Student: The target is a UPF0758 domain-containing protein, or possibly one domain of it, from an unclassified Planctomycetota bacterium.

Its sequence is: MKKDYKHPGGKLRRLGPSCCTDKELLAIIINSGTKNLTAEQIAEKLLDKFGMVYNFAGKMLKELMEVEGIGAVKATQIAAIFELTKRIIRHIESQ

The starting nanobody is: DVQLVESGGGLVQPGGSLRLSCAASESRFLRYIIAWYRQGPGEQRELVAVIARGDRTNYADSVKGRFTISRDNAKNMVYLLMSNLRPEDTAVYYCNRFFYDPWGQGTQVTVSS

Structure prediction before any mutation:
Amino acid sequence: MKKDYKHPGGKLRRLGPSCCTDKELLAIIINSGTKNLTAEQIAEKLLDKFGMVYNFAGKMLKELMEVEGIGAVKATQIAAIFELTKRIIRHIESQ
Amino acid sequence: DVQLVESGGGLVQPGGSLRLSCAASESRFLRYIIAWYRQGPGEQRELVAVIARGDRTNYADSVKGRFTISRDNAKNMVYLLMSNLRPEDTAVYYCNRFFYDPWGQGTQVTVSS
């Protein structure tokens, strides 16, 4: 019996988040593709436009939505994660 | 509130060097993750270099080996030493806390041949 292709969500659950690439983590966060693009393809377009994930910090929702496949919901999810990351960094700085 | 003020920009020839300065308004600056960013004409603002607690540093691939970020804790200063400058390094350079939204005016660096 052949096993189904493993998706980034499955990889994370089996091997842990540290084994995932930035693209795979982004694909998990945005959760779904569109009619024409998979979540991984959309994640790749994000990385192509903005480069490394740390360049996403401070991007406006409008800028994120310029990427094909990123609508208001996906842009909101991305912005929320980077805001949480900022709060963690600020907490660490206050220690 | 910490205020960070950039200075030291200017016009320089290709291959030249320039040191940018970032002055902090308070001594707790030592705990902050401080970064230099740049924004070229018509380009997205990009991270150039980061200095974290314990003086751990990280650099964008485009500047590795040419730029050095450092910190003088006694003076509440962060520096960016830029060597072997190229026309593509032309940008407004900003010093800020990592992931901090308010931005200063920056300091212009122009590398012209």

Where do they meet?

Tutor: The site is mostly helical, spanning roughly target Phe50 to Lys59 and Phe82 to Gln95. Binder CDR1 lies against target Glu93, CDR3 covers Ile89 and its neighbours, and framework Leu47 rests on target Tyr54. Numbering is sequential along each chain, with no antibody scheme. All structures and binding effects here are computed, so they may be mistaken.

Student: What do R97K and F99Q in CDR3 do?

Tutor: They are predicted to impair binding. Binder Arg97 forms a salt bridge with target Glu93, while Phe99 nestles among target Ala57, Phe82, Thr85, Lys86 and Ile89. The variant cannot be placed reliably. Polar glutamine probably suits that largely nonpolar patch poorly, though either change could be responsible. The start remains the running best.

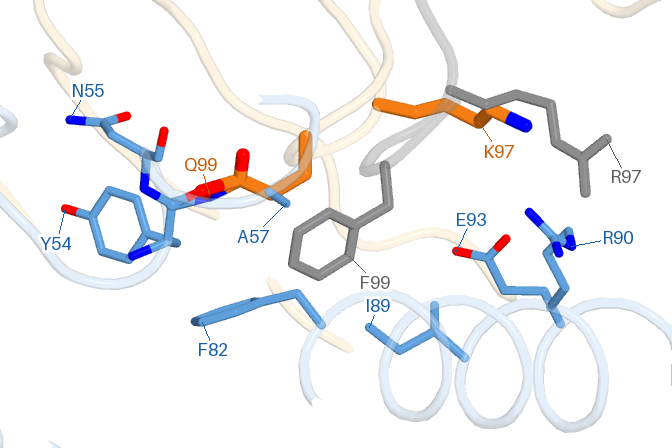
F99Q and R97K near target Phe82, Ile89, Arg90 and Glu93, with old side chains gray, new ones orange and target residues blue. Dashes in these pictures mark polar contacts in a single prediction; the text counts only contacts that most of the models share.

Student: What about L30S, Y32L and I33F in CDR1?

Tutor: This design is predicted to improve binding and becomes the running best. Binder position 30 makes no lasting contact either way, and Leu32 leans on target Glu93 as tyrosine does. Phe33 keeps isoleucine's backbone hydrogen bond to Glu93 and adds packing against target Ile89, Ile92 and Glu93. The ring's greater reach is a plausible explanation, but the changes come together.

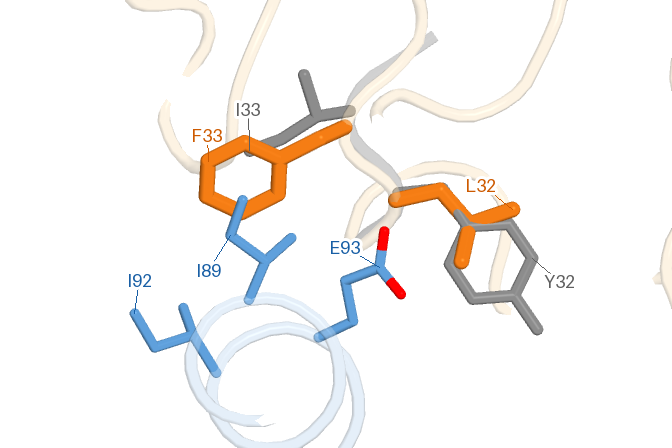
I33F and Y32L beside target Ile89, Ile92 and Glu93.

Student: And F33Y with R97L?

Tutor: The pair is predicted to be strongly deleterious, and no dependable pose emerges. Binder Tyr33 would bring a hydroxyl toward the target's isoleucines, while Leu97 cannot form arginine's salt bridge to Glu93. Either might be costly, and both are dropped.

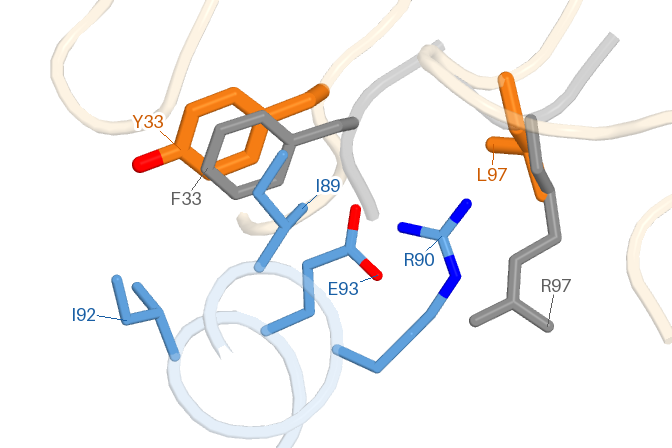
F33Y and R97L with target Ile89, Arg90, Ile92 and Glu93.

Student: How do L32N and F99W fare?

Tutor: They are predicted to impair binding severely. Binder Leu32 packs against target Glu93 and Phe99 occupies the patch by Ala57, but the new contacts are uncertain. Tryptophan may be too bulky, or asparagine a poor packing partner. The running best stands.

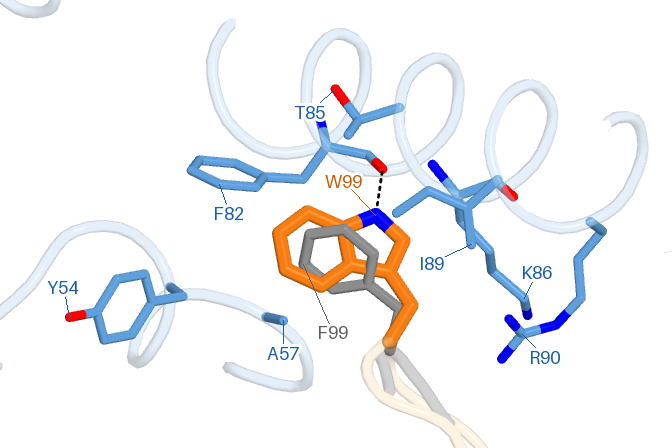
F99W among target Tyr54, Ala57, Phe82, Lys86 and Ile89.

Student: Suppose the changes are F33S and F98A?

Tutor: That is predicted to be highly deleterious, so neither stays. Both binder rings lie against target Ile89 in the running best. Serine and alanine would presumably leave this hydrophobic surface uncovered, although the variant's placement is too doubtful to confirm it.

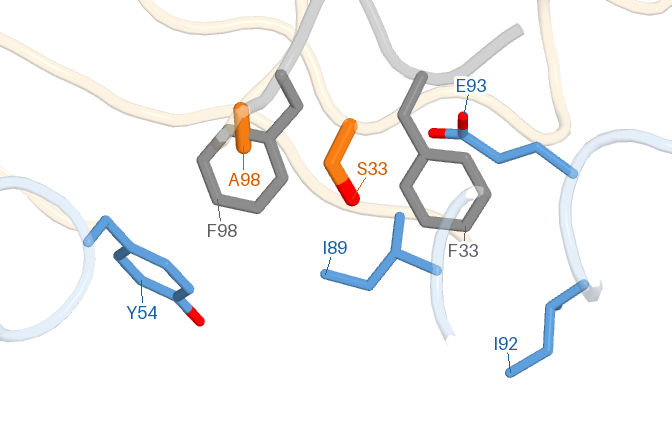
F33S and F98A near target Tyr54, Ile89, Ile92 and Glu93.

Student: What happens with L32I and F33K?

Tutor: They are predicted to impair binding greatly and are discarded. Again there is no trustworthy pose. Isoleucine branches differently from the leucine touching target Glu93. Lysine might seem a partner for that glutamate, but it replaces a ring covering target Ile89 and Ile92, where a charge is probably unwelcome.

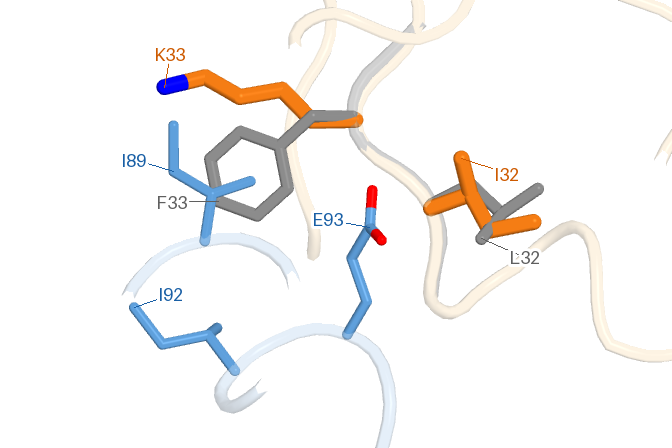
F33K and L32I laid onto the earlier design's pose, beside target Ile89, Ile92 and Glu93.

Student: What does F98L do alone?

Tutor: It is predicted to be beneficial, giving a new running best. Binder Leu98 retains phenylalanine's packing on target Ile89 and backbone hydrogen bond to Arg90, and also reaches Tyr54. Binder Val50 now packs against Tyr54, Asn58 hydrogen-bonds to it, and Leu47 meets target Met52, although Phe99 loses its backbone bond to Arg90. The smaller side chain seems to let the nanobody settle more closely around Tyr54.

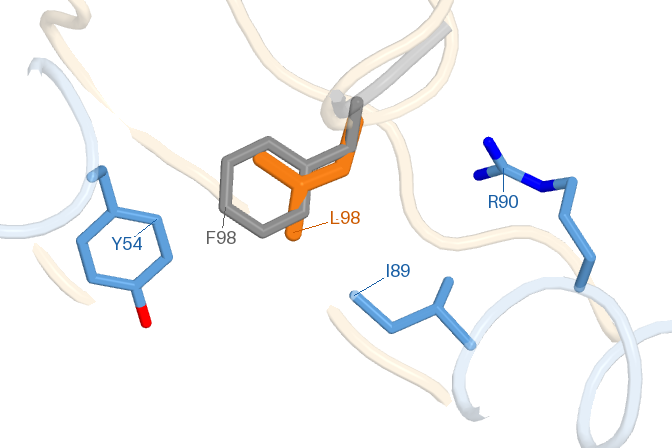
F98L with target Tyr54, Ile89 and Arg90.

Student: And L32F with F33I?

Tutor: This design is predicted to impair binding, so Leu32 and Phe33 stay. Binder Phe32 still touches target Glu93, but Ile33 keeps only the backbone bond, giving up the ring's packing. Binder Leu98 also leaves target Ile89, and Asn58 loses its bond to Tyr54. Reduced hydrophobic cover is a likely cause.

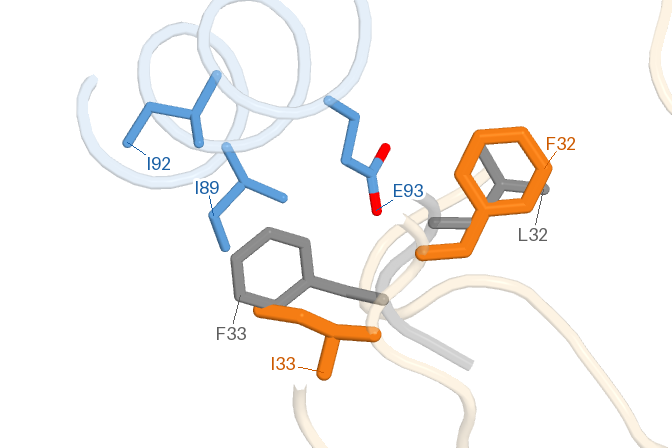
F33I and L32F beside target Ile89, Ile92 and Glu93.

Student: How about F99L?

Tutor: That change is predicted to be deleterious and is left behind. Binder Leu99 still touches target Ala57, Lys86 and Ile89, and picks up Thr85, but misses Tyr54, which phenylalanine reaches. Binder Val50 and Asn58 lose Tyr54 too, and Leu47 loses Met52. Hydrophobicity alone appears insufficient without the ring's shape.

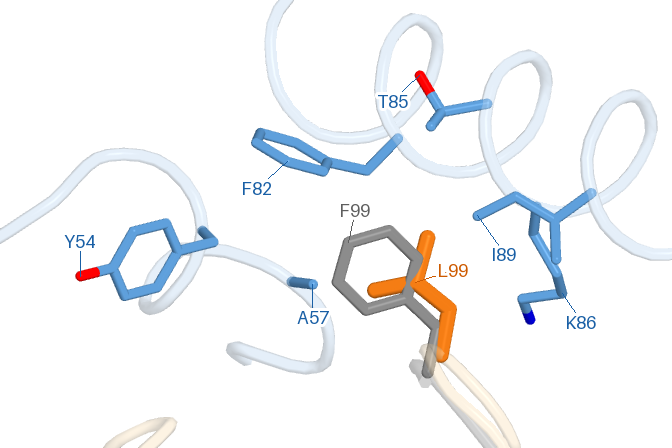
F99L among target Tyr54, Ala57, Thr85, Lys86 and Ile89.

Student: What comes of L32K and L98V?

Tutor: Together they are predicted to impair binding, leaving the running best unchanged. Binder Lys32 packs on target Glu93 like leucine, without forming a salt bridge. Val98 holds the backbone bond to target Arg90 but loses Tyr54 and Ile89, perhaps because it is too short. Binder Phe99 regains its bond to Arg90, while Asn58 loses its bond to Tyr54.

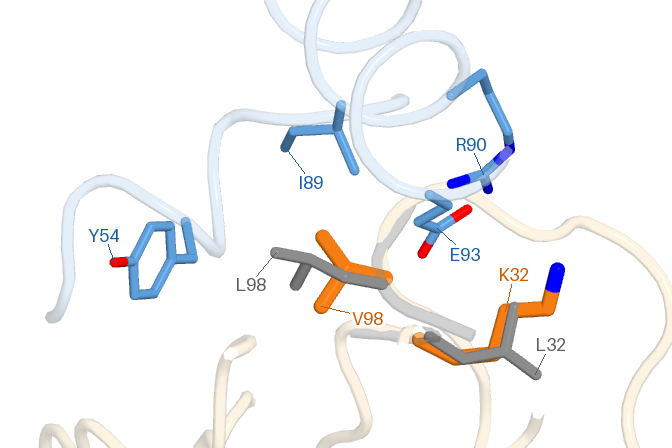
L98V and L32K with target Tyr54, Ile89, Arg90 and Glu93.

Student: And F33I with Y59L in CDR2?

Tutor: The combination is predicted to be deleterious, and neither change is kept. Binder Ile33 again lacks the ring's packing, and Leu59 gives up tyrosine's glancing contact with target Met52. Binder Leu47, Val50 and Arg53 also lose contacts. The recurring pattern suggests that phenylalanine suits position 33, though no design isolates it.

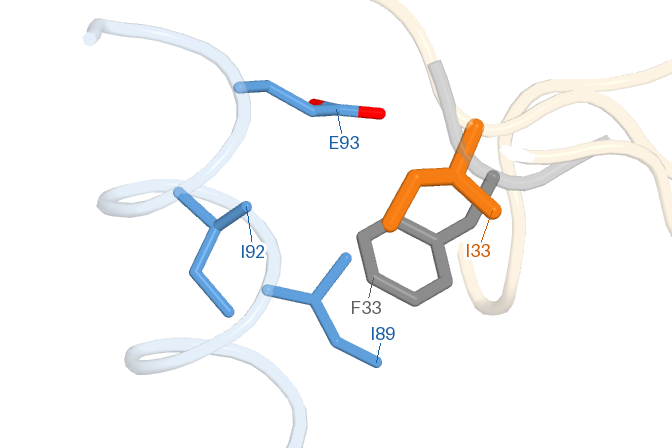
F33I beside target Ile89, Ile92 and Glu93.

Student: What about F29L in CDR1 and A52F in CDR2?

Tutor: They are predicted to improve binding, and both enter the running best. Binder position 29 has no steady target contact before or after. Phe52 reaches target Tyr54, which alanine does not, and this aromatic packing may explain the gain. Binder Phe99 also picks up target Phe82, while Arg97 stops packing on Arg90.

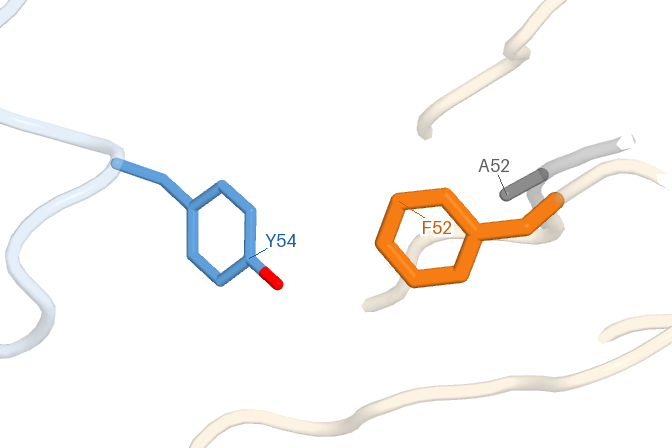
A52F next to target Tyr54.

Student: What does F99Y do?

Tutor: It is predicted to be strongly deleterious, so phenylalanine stays. Binder Tyr99 keeps target Tyr54, Ala57, Lys86 and Ile89 but loses Phe82 and Thr85. Binder Leu98 slips off Tyr54 as Asn58 packs onto it. The only addition is a hydroxyl, suggesting that the patch has no room or hydrogen-bond partner for one.

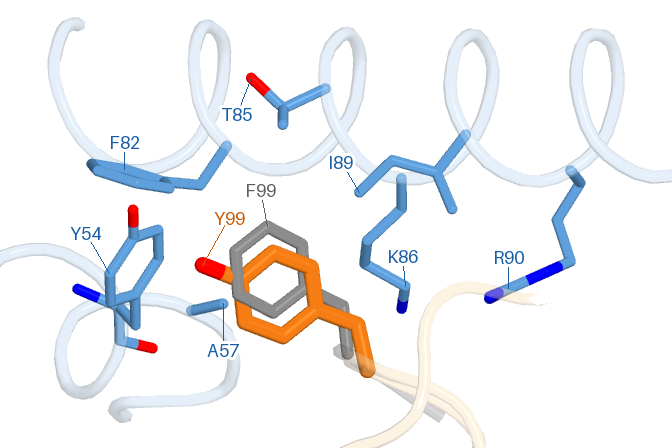
F99Y among target Tyr54, Ala57, Phe82, Thr85, Lys86 and Ile89.

Student: And L98Y?

Tutor: This change is predicted to impair binding substantially and is set aside. Binder Tyr98 keeps the backbone bond to target Arg90 but loses leucine's packing on Tyr54. New hydrogen bonds to the target form elsewhere, yet binder Leu32 leaves Glu93, Gln44 leaves Glu63 and Leu47 leaves Met52. The larger ring may shift the whole interface.

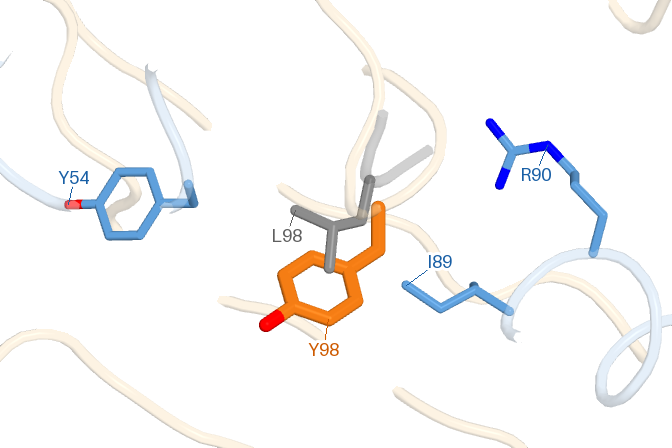
L98Y with target Tyr54, Ile89 and Arg90.

Student: How do R53L in CDR2 and L98F fare?

Tutor: They are predicted to be highly deleterious, and the running best holds. Binder Leu53 only grazes target Ile92, where arginine packs and bonds to the backbone. Phe98 keeps leucine's contacts, but binder Phe52 loses target Tyr54, Leu47 loses Met52 and Gln44 loses Glu63, despite gains at Arg45 and Arg97. Crowding by a ring at 98 would fit the earlier results, though R53L may contribute.

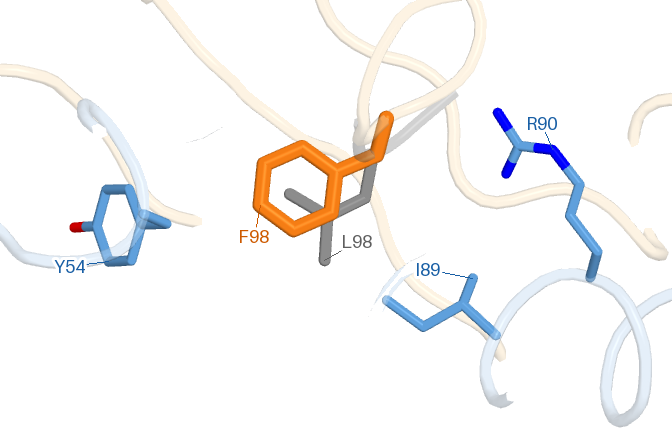
L98F with target Tyr54, Ile89 and Arg90.

Student: And R53P with N58D, both in CDR2?

Tutor: The pair is predicted to be beneficial and is carried forward. Binder Pro53 gives up arginine's contacts with target Ile92, so these appear dispensable. Asp58 keeps asparagine's hydrogen bond to target Tyr54 and now packs against it too. A carboxylate may accept that bond better, or proline may stiffen the loop, but the contacts cannot settle which matters.

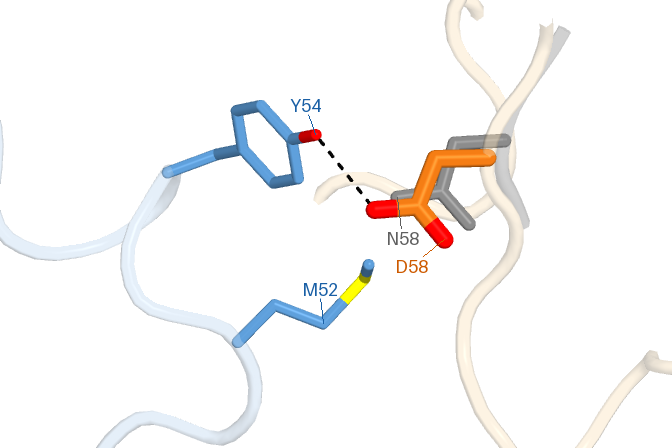
N58D near target Met52 and Tyr54.

Student: Which design is best overall?

Tutor: That last one, which is predicted to improve binding greatly over the start, with a confidently modelled interface. It carries F29L, L30S, Y32L, I33F, A52F, R53P, N58D and F98L.

Its sequence is: DVQLVESGGGLVQPGGSLRLSCAASESRLSRLFIAWYRQGPGEQRELVAVIFPGDRTDYADSVKGRFTISRDNAKNMVYLLMSNLRPEDTAVYYCNRLFYDPWGQGTQVTVSS

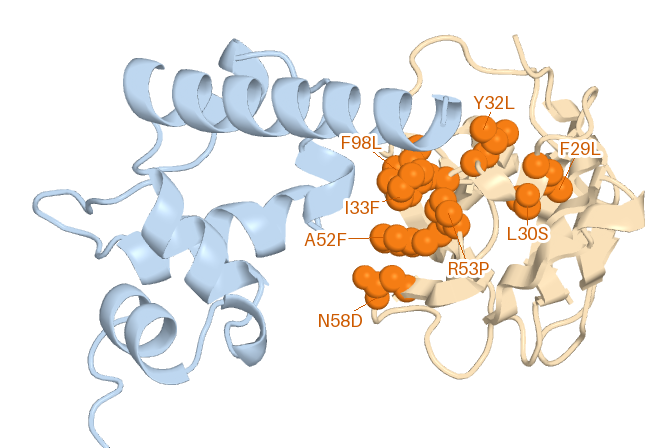
The final complex, with the target pale blue, the binder pale orange and side chains that differ from the start as orange spheres.

Student: So what does this target want from a binder?

Tutor: The predictions favor well-fitted hydrophobic cover around target Tyr54 and Ile89. That means phenylalanine at binder position 99 for the patch by Ala57 and Phe82, leucine at 98 between Tyr54 and Ile89, and probably phenylalanine at 33 over Ile89 and Ile92. Binder Leu47, Val50, Phe52 and Asp58 surround Tyr54, with the aspartate supplying a hydrogen bond. Leu32 rests on target Glu93, and binder Arg97 and Asp101 form salt bridges to Glu93 and Lys86, though none of these is tested alone.

The predictions disfavor tyrosine or leucine at 99 and aromatic rings at 98. On weaker evidence from paired changes, they also argue against glutamine or tryptophan at 99, very small side chains at 98, and replacing Phe33 or Arg97.